Binder edits at the surface of PGDYG protein

The target is PGDYG protein, with the sequence: MNYKVEVKCQAVQFDGNLVNMPNWFLDRFAVAKQNNEWLLFDDDNGESVIQLGDYVVLYPDDGLEIVPADVFATRFTAYA

The starting minibinder is: MRVRFRLRGEEVELDSRSPRHRIFPPISPEELAEAYRILSSFPGVEVALAGRFLTALVEGRIFIFRAPRRRQ

Predicted structure:
């Protein structure tokens, strides 16, 4: 049996400008640039590489995912 | 490069030659704002304060200060 569920989430596109980031992003991540590489740090000393244009997705269970822009375009749909 | 300052009587050192201590233990929001003000006065230190995090870049080394995530 194959199943499908619609999951509503929040997302923001990372552009390197923290002024544009929502509060839920700023509560979870420190942002730094080192040697032409953007890095996100969280409380558990988790370091993640992020590219300009990637989306950061917040799921209802407080889960986070970094999604490349081309993948985001195929996998996520805006809704009102 | 070595940057030293006091935060609530405790000496804090940022040494750009150290590969460790990228993330410091949580401090109060008041201490975070104080650290931002102090570090902003050092030439050669790039600082950013956003949300509950303060990042300092010292000669290519990243040092992170933070306030607790907790609510009352």
């Amino acid at each position: 049996m194959n199943y499908k569920v619609e999951v509503k989430c929040q997302a923001v596109q990372f552009d390197g400008n923290l002024v544009n980031m929502p509060n839920w992003f700023l509560d979870r991540f420190a942002v730094a640039k080192q040697n032409n590489e953007w890095l996100l740090f969280d409380d558990d000393n988790g370091e993640s590489v992020i590219q300009l244009g990637d989306y950061v997705v917040l799921y209802p269970d407080d889960g986070l995912e970094i999604v490349p822009a081309d993948v985001f375009a195929t996998r996520f749909t805006a809704y009102a | 490069m070595r940057v030293r300052f006091r935060l609530r009587g405790e000496e804090v050192e940022l040494d750009s030659r150290s590969p460790r201590h990228r993330i410091f233990p949580p401090i109060s929001p008041e201490e975070l704002a104080e650290a931002y003000r102090i570090l902003s006065s050092f030439p050669g230190v790039e600082v950013a304060l956003a949300g509950r995090f303060l990042t300092a870049l010292v000669e290519g080394r990243i040092f992170i200060f933070r306030a607790p995530r907790r609510r009352q």

All structures and binding effects here are computed estimates, which only experiments could confirm.

The first variant carries L57V, I64L and R66N, and is predicted to weaken binding. Binder Arg66 forms a salt bridge with target Asp43 and a hydrogen bond to its backbone, whereas the shorter, neutral asparagine hardly reaches it. Leu64 still lies against target Ala30 and Phe41, position 57 remains marginal, and binder Thr55 gains contact with target Ala32. The lost charge pair is a plausible cause, though the edits are not separated. The starting design remains the parent, the best design so far, from which each variant is made.

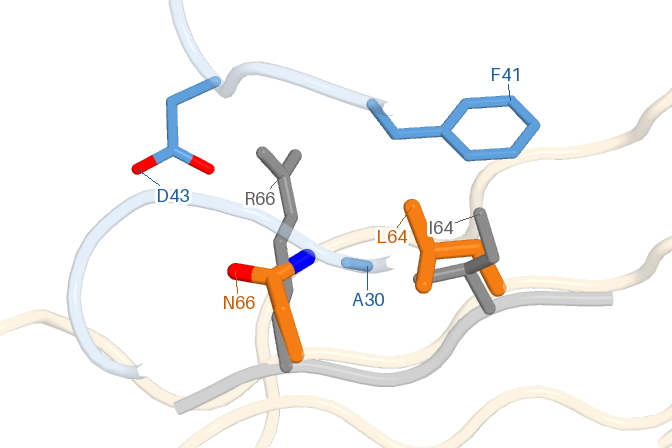
I64L and R66N near target Ala30, Phe41 and Asp43, with old side chains in gray, new ones in orange and target residues in blue. Throughout, dashed lines are the polar contacts of just the one model drawn; the text counts only contacts that most of the models share.

G51P with I62M greatly weakens predicted binding. In the parent, loop residue Gly51 grazes target Leu26, and strand residue Ile62 rests on target Ala32, Gln34 and Phe41. Proline may constrain the loop, or methionine may fit less neatly, but the variant has no reliable modelled placement from which to judge.

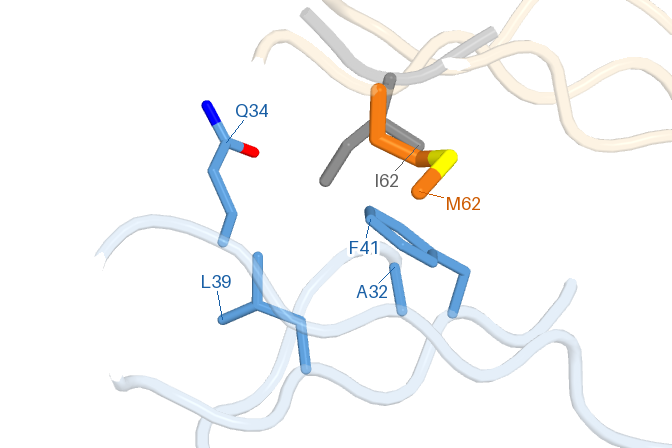
I62M beside target Ala32, Gln34, Leu39 and Phe41.

R61E leaves predicted binding about the same. This binder strand position only brushes target Gln34 with either side chain, which may explain why reversing its charge matters so little. The parent is kept.

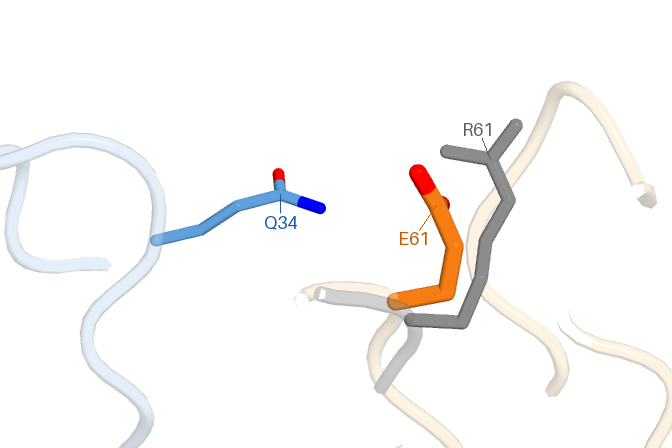
R61E beside target Gln34.

Together, G51Y, I64W and R69Q are predicted to weaken binding sharply. The parent's loop residue Arg69 lies against target Asp27 and Arg28 and forms a salt bridge with the aspartate, which glutamine cannot do. The bulky new rings could also crowd the interface, although the binder's position becomes too uncertain to tell.

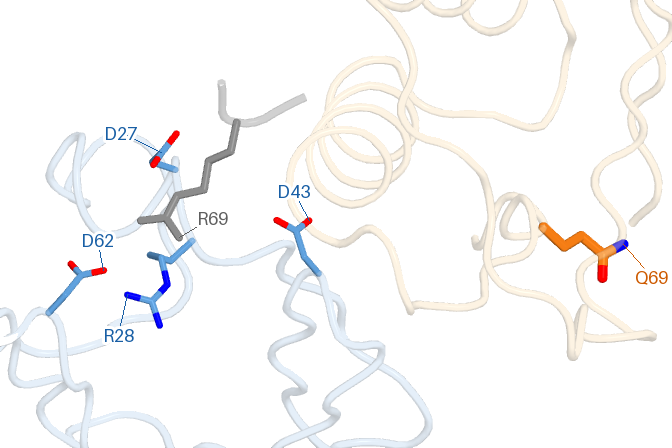
R69Q overlaid on the parent's pose, near target Asp27, Arg28, Asp43 and Asp62.

For R52S, G60K and R66K, the prediction is much weaker binding, with no dependable bound structure. In the parent, loop residue Arg52 pairs with target Asp27 and Asp43 and hydrogen bonds to the backbone of Asp27, while the backbone of binder Gly60 bonds to target Gln34. Serine lacks arginine's charge and reach, and the lysines might disturb the loop at 60 or the bonding geometry at 66.

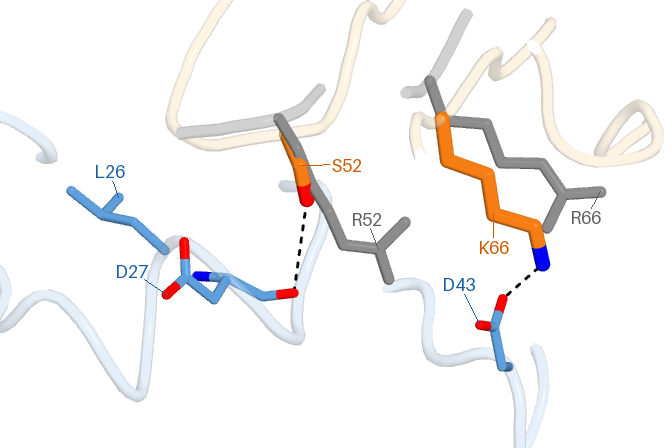
R52S and R66K with target Leu26, Asp27 and Asp43.

Combining R52K, R66L and R69N also greatly weakens computed binding. All three parent arginines engage the acidic patch formed by target Asp27 and Asp43. The new contacts cannot be assigned, but keeping a positive charge at 52 alone appears insufficient.

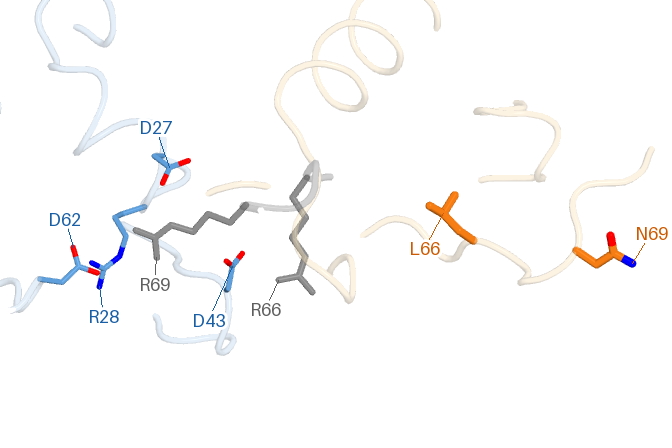
R69N and R66L overlaid on the parent's pose, near target Asp27, Arg28 and Asp43.

R22A with R52Y is expected to weaken binding severely, and leaves the binder's placement unresolved. Binder Arg22 has no lasting contact with the target, so suspicion falls on removing the salt bridges of Arg52. An effect of R22A on the binder's own fold remains possible.

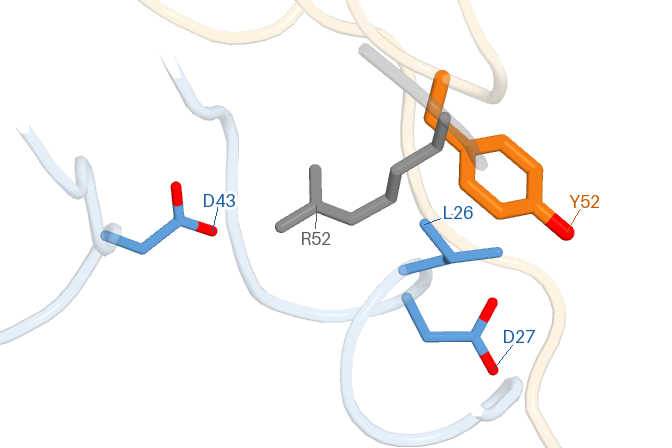
R52Y near target Leu26, Asp27 and Asp43.

H21V with T55V is predicted to strengthen binding. On a binder strand, His21 makes no consistent contact, but Val21 settles against target Phe41, a natural partner for a nonpolar side chain. Val55, like the threonine before it, only skims the target strand around Ala30 and Val31. Binder Arg20 also joins the interface, lying against target Gln34, hydrogen bonding to it and forming a salt bridge with target Glu47. The new contacts cluster around position 21, though neither edit is tested alone. This variant becomes the parent.

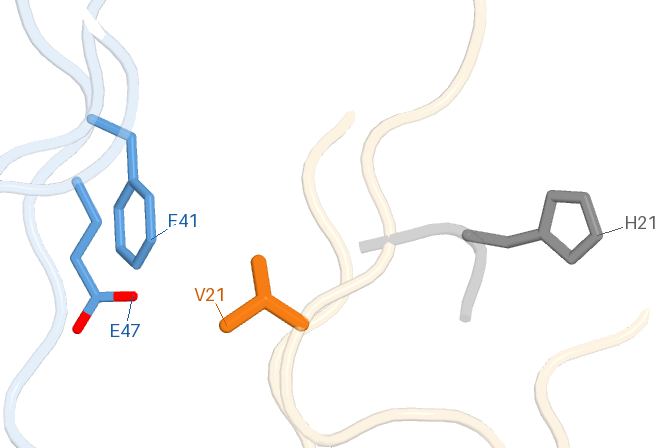
H21V near target Phe41 and Glu47, with the old binder overlaid on the new pose.

With R61I, computed binding is essentially unchanged. Isoleucine, like arginine and glutamate, makes only glancing contact with target Gln34, so the position seems tolerant of very different chemistry. The edit is not carried forward.

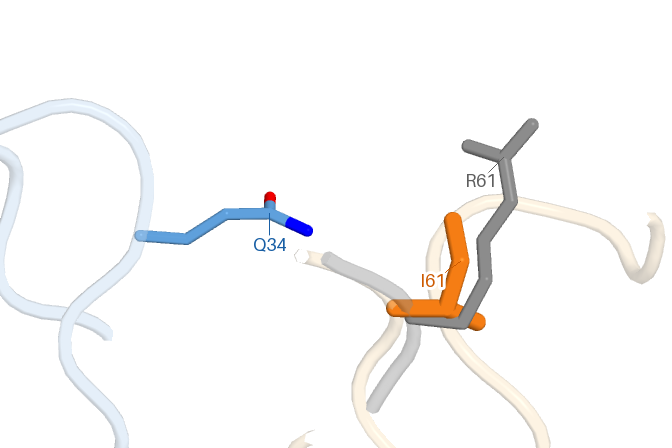
R61I beside target Gln34.

R20Y, R52H and R69Y together weaken predicted binding by a wide margin. These binder loop arginines form salt bridges with target Glu47, Asp27 and Asp43. No trustworthy arrangement emerges for the variant, but largely uncharged rings are unlikely to replace those interactions.

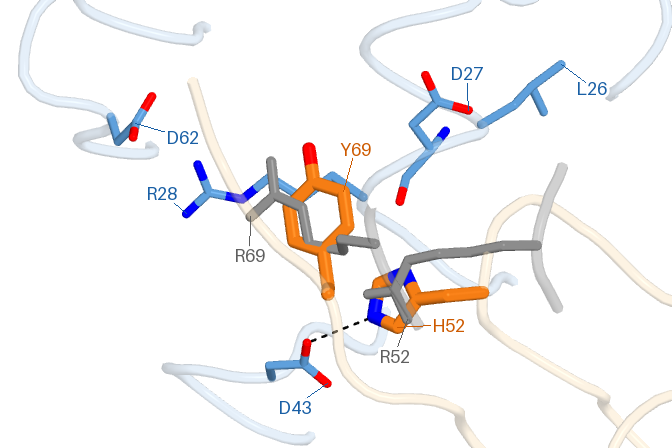
R52H and R69Y with target Asp27, Arg28 and Asp43.

The variant with A50G, R52A and R69A is predicted to bind far more weakly. It removes the methyl group that binder Ala50 sets against target Leu18, along with the arginines that pair with target Asp27. Small side chains probably leave these surfaces without partners, although the resulting complex is too uncertain to inspect.

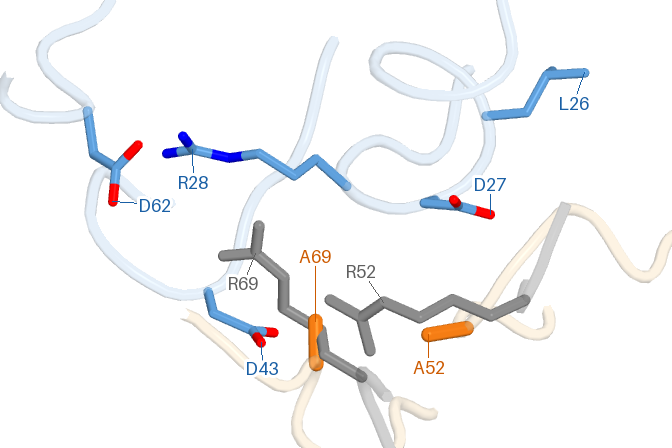
R52A and R69A with target Asp27, Arg28 and Asp43.

G51M plus F53L greatly weakens modelled binding, again without a settled placement. In the parent, the ring of strand residue Phe53 spreads across target Arg28, Phe29 and Ala30. Leucine is hydrophobic too, but lacks that broad, flat face. Replacing binder Gly51 could matter as well, since glycine allows loop shapes that other residues resist.

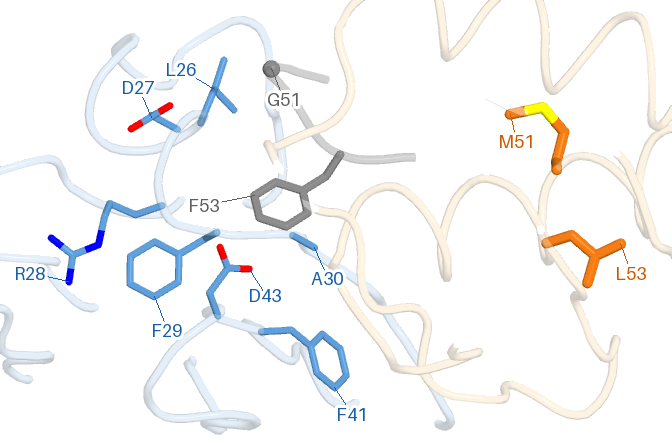
F53L and G51M overlaid on the parent's pose, beside target residues including Leu26, Arg28, Phe29 and Ala30.

I23Y strengthens predicted binding. In the current parent, strand residue Ile23 has no persistent contact with the target. Tyrosine lies against target Asp42 and Asn45 and hydrogen bonds to the backbone of Asp42, suggesting that a long ring with a polar tip suits this polar stretch. Binder Arg66 also recovers its hydrogen bond to the backbone of target Asp43. Some packing is lost, as binder Arg20, Ile62 and Ile64 ease off target Gln34, Ala32 and Ala30, respectively. The net gain belongs to this single edit, and the variant becomes the parent.

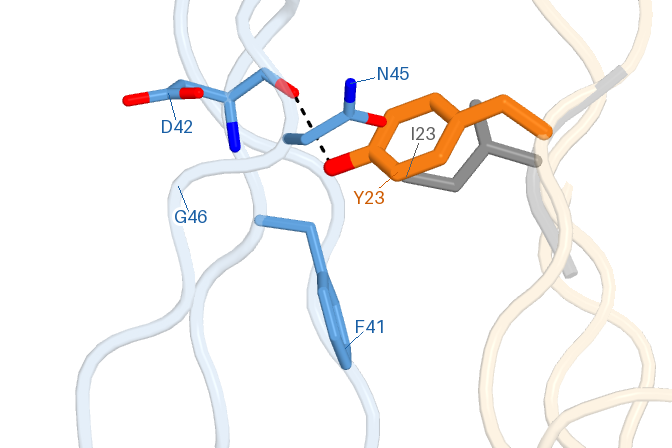
I23Y with target Phe41, Asp42, Asn45 and Gly46.

I64L on its own is predicted to weaken binding. Both isomers contact target Phe41, but with leucine, binder Tyr23 no longer rests against target Asp42. Isoleucine branches close to the backbone and favors strands, so it may hold this region in a better shape. This edit may therefore have contributed to the first variant's result too.

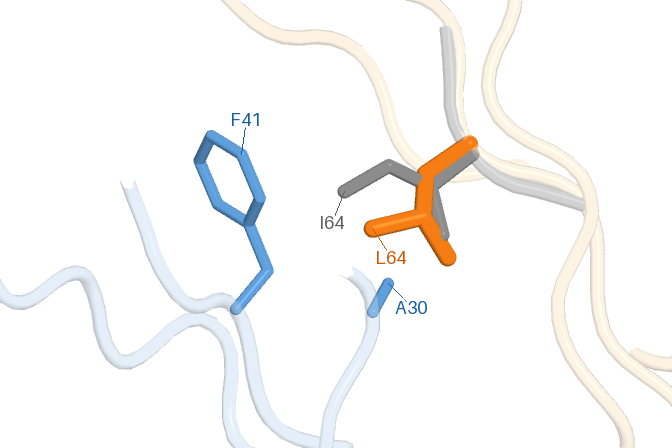
I64L beside target Ala30 and Phe41.

R20H, Y23Q and F53I bring a large weakening of predicted binding. They replace the binder's partner for target Glu47, its ring against target Asp42 and Asn45, and its ring across target Arg28 to Ala30. With three interface positions altered and no credible bound model, the loss cannot be apportioned.

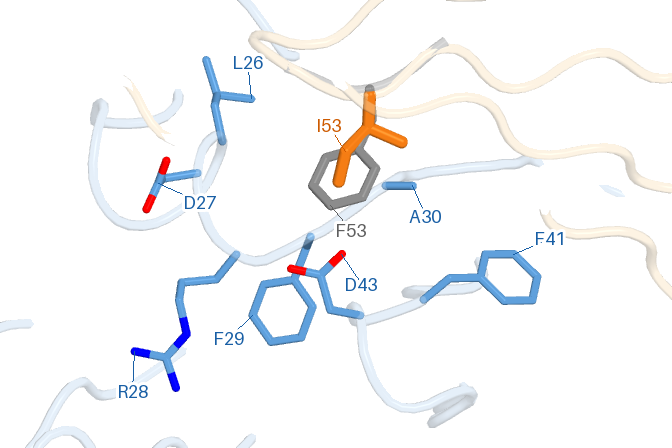
F53I overlaid on the parent's pose, near target Arg28, Phe29 and Ala30.

L57M makes little difference to predicted binding. Binder strand residue Leu57 only grazes target Lys33, while methionine lies against target Gln34. An added contact is thus no guarantee of a gain, and the parent keeps its leucine.

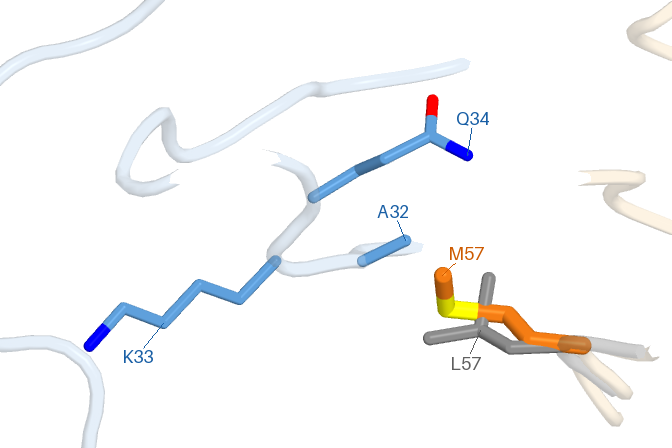
L57M with target Ala32, Lys33 and Gln34.

After I38R, predicted binding stays about level. The position lies in a binder helix, where neither side chain makes sustained contact with the target. The parent stays as it is.

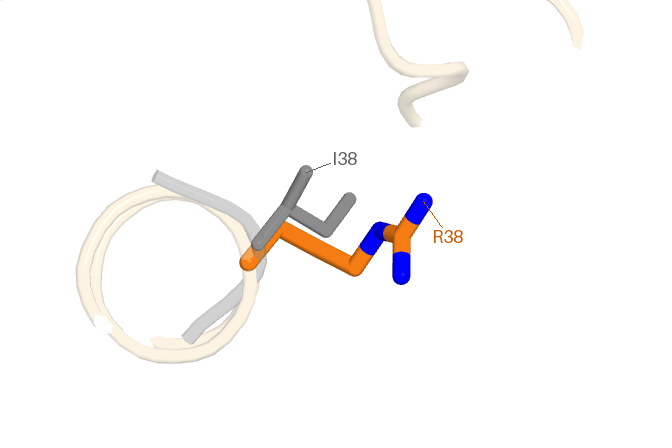
I38R, with no target residue close enough to be drawn.

L57K, R61E and R66H are computed to weaken binding greatly. Binder Lys57 gains a hydrogen bond to the backbone of target Lys33, and binder Tyr23 and Ile62 add packing against target Asp43 and Ala32, respectively. However, His66 scarcely reaches target Asp43, giving up arginine's salt bridge and hydrogen bond, and binder Arg20 loses its salt bridge with target Glu47. These losses plausibly outweigh the additions, especially as R61E alone has little effect on an earlier parent.

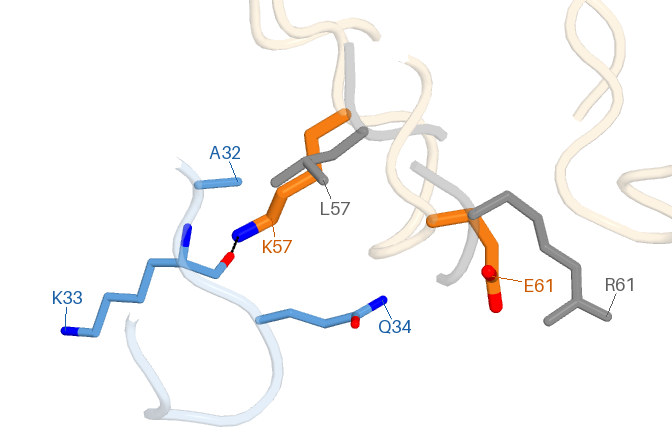
L57K and R61E with target Ala32, Lys33 and Gln34.

R17S, L57M and R61L are computed to strengthen binding. Binder Met57 now lies along both Lys33 and Gln34 of the target, where its flexible, nonpolar chain could cover their hydrocarbon portions. Binder position 61 still only brushes target Gln34, and loop position 17 has no stable contact before or after. Since L57M alone changes little, the gain seems to need at least one of the other edits, in a way the contacts do not explain. All three are retained.

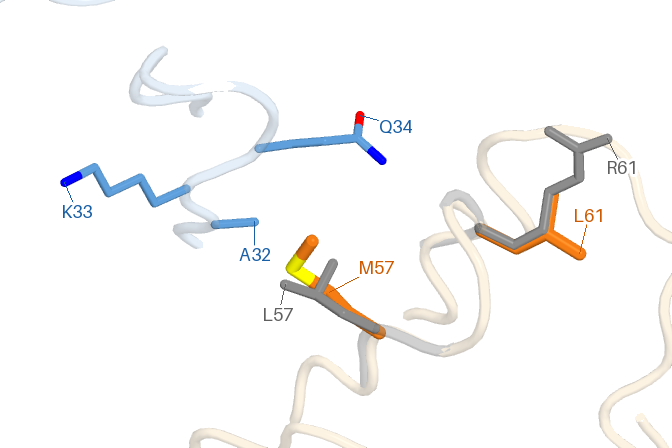
L57M and R61L with target Ala32, Lys33 and Gln34.

The best design overall carries R17S, H21V, I23Y, T55V, L57M and R61L. It is predicted to bind far more strongly than the starting design, and its interface is modelled with confidence.

Its sequence is: MRVRFRLRGEEVELDSSSPRVRYFPPISPEELAEAYRILSSFPGVEVALAGRFLVAMVEGLIFIFRAPRRRQ

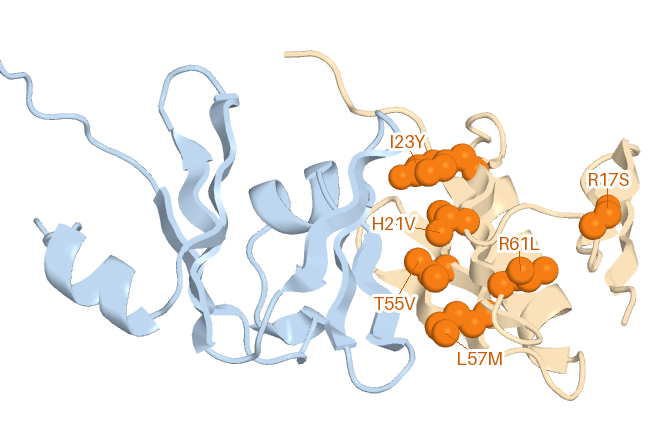
The whole final complex, with the target in pale blue, the binder in pale orange and side chains that differ from the start as orange spheres.

The predictions favor a binder that meets this target's acidic residues with arginine. Binder Arg52, Arg66 and Arg69 serve target Asp27 and Asp43, while binder Arg20 reaches target Glu47 and Gln34. Every variant that replaces one of these arginines weakens predicted binding, although each also carries other edits.

For packing, the predictions favor branched nonpolar side chains around target Phe41, supplied by binder Val21, Ile62 and Ile64, with isoleucine preferred to leucine at 64. They also favor aromatic rings, with binder Phe53 across target Arg28 to Ala30 and binder Tyr23 against target Asp42 and Asn45. Binder Ala50 meets target Leu18, the backbone of binder Gly60 bonds to target Gln34, and binder Met57 covers target Lys33 and Gln34, though the methionine shows a gain only alongside Ser17 and Leu61.

The edits to avoid, on these predictions, are those that strip the interface arginines or the aromatic rings, or reshape the isoleucines beside target Phe41. Binder Gly51 is also safest left alone, although it is only ever changed in combination. The single edits tried at binder positions 38 and 61 are tolerated but offer little by themselves.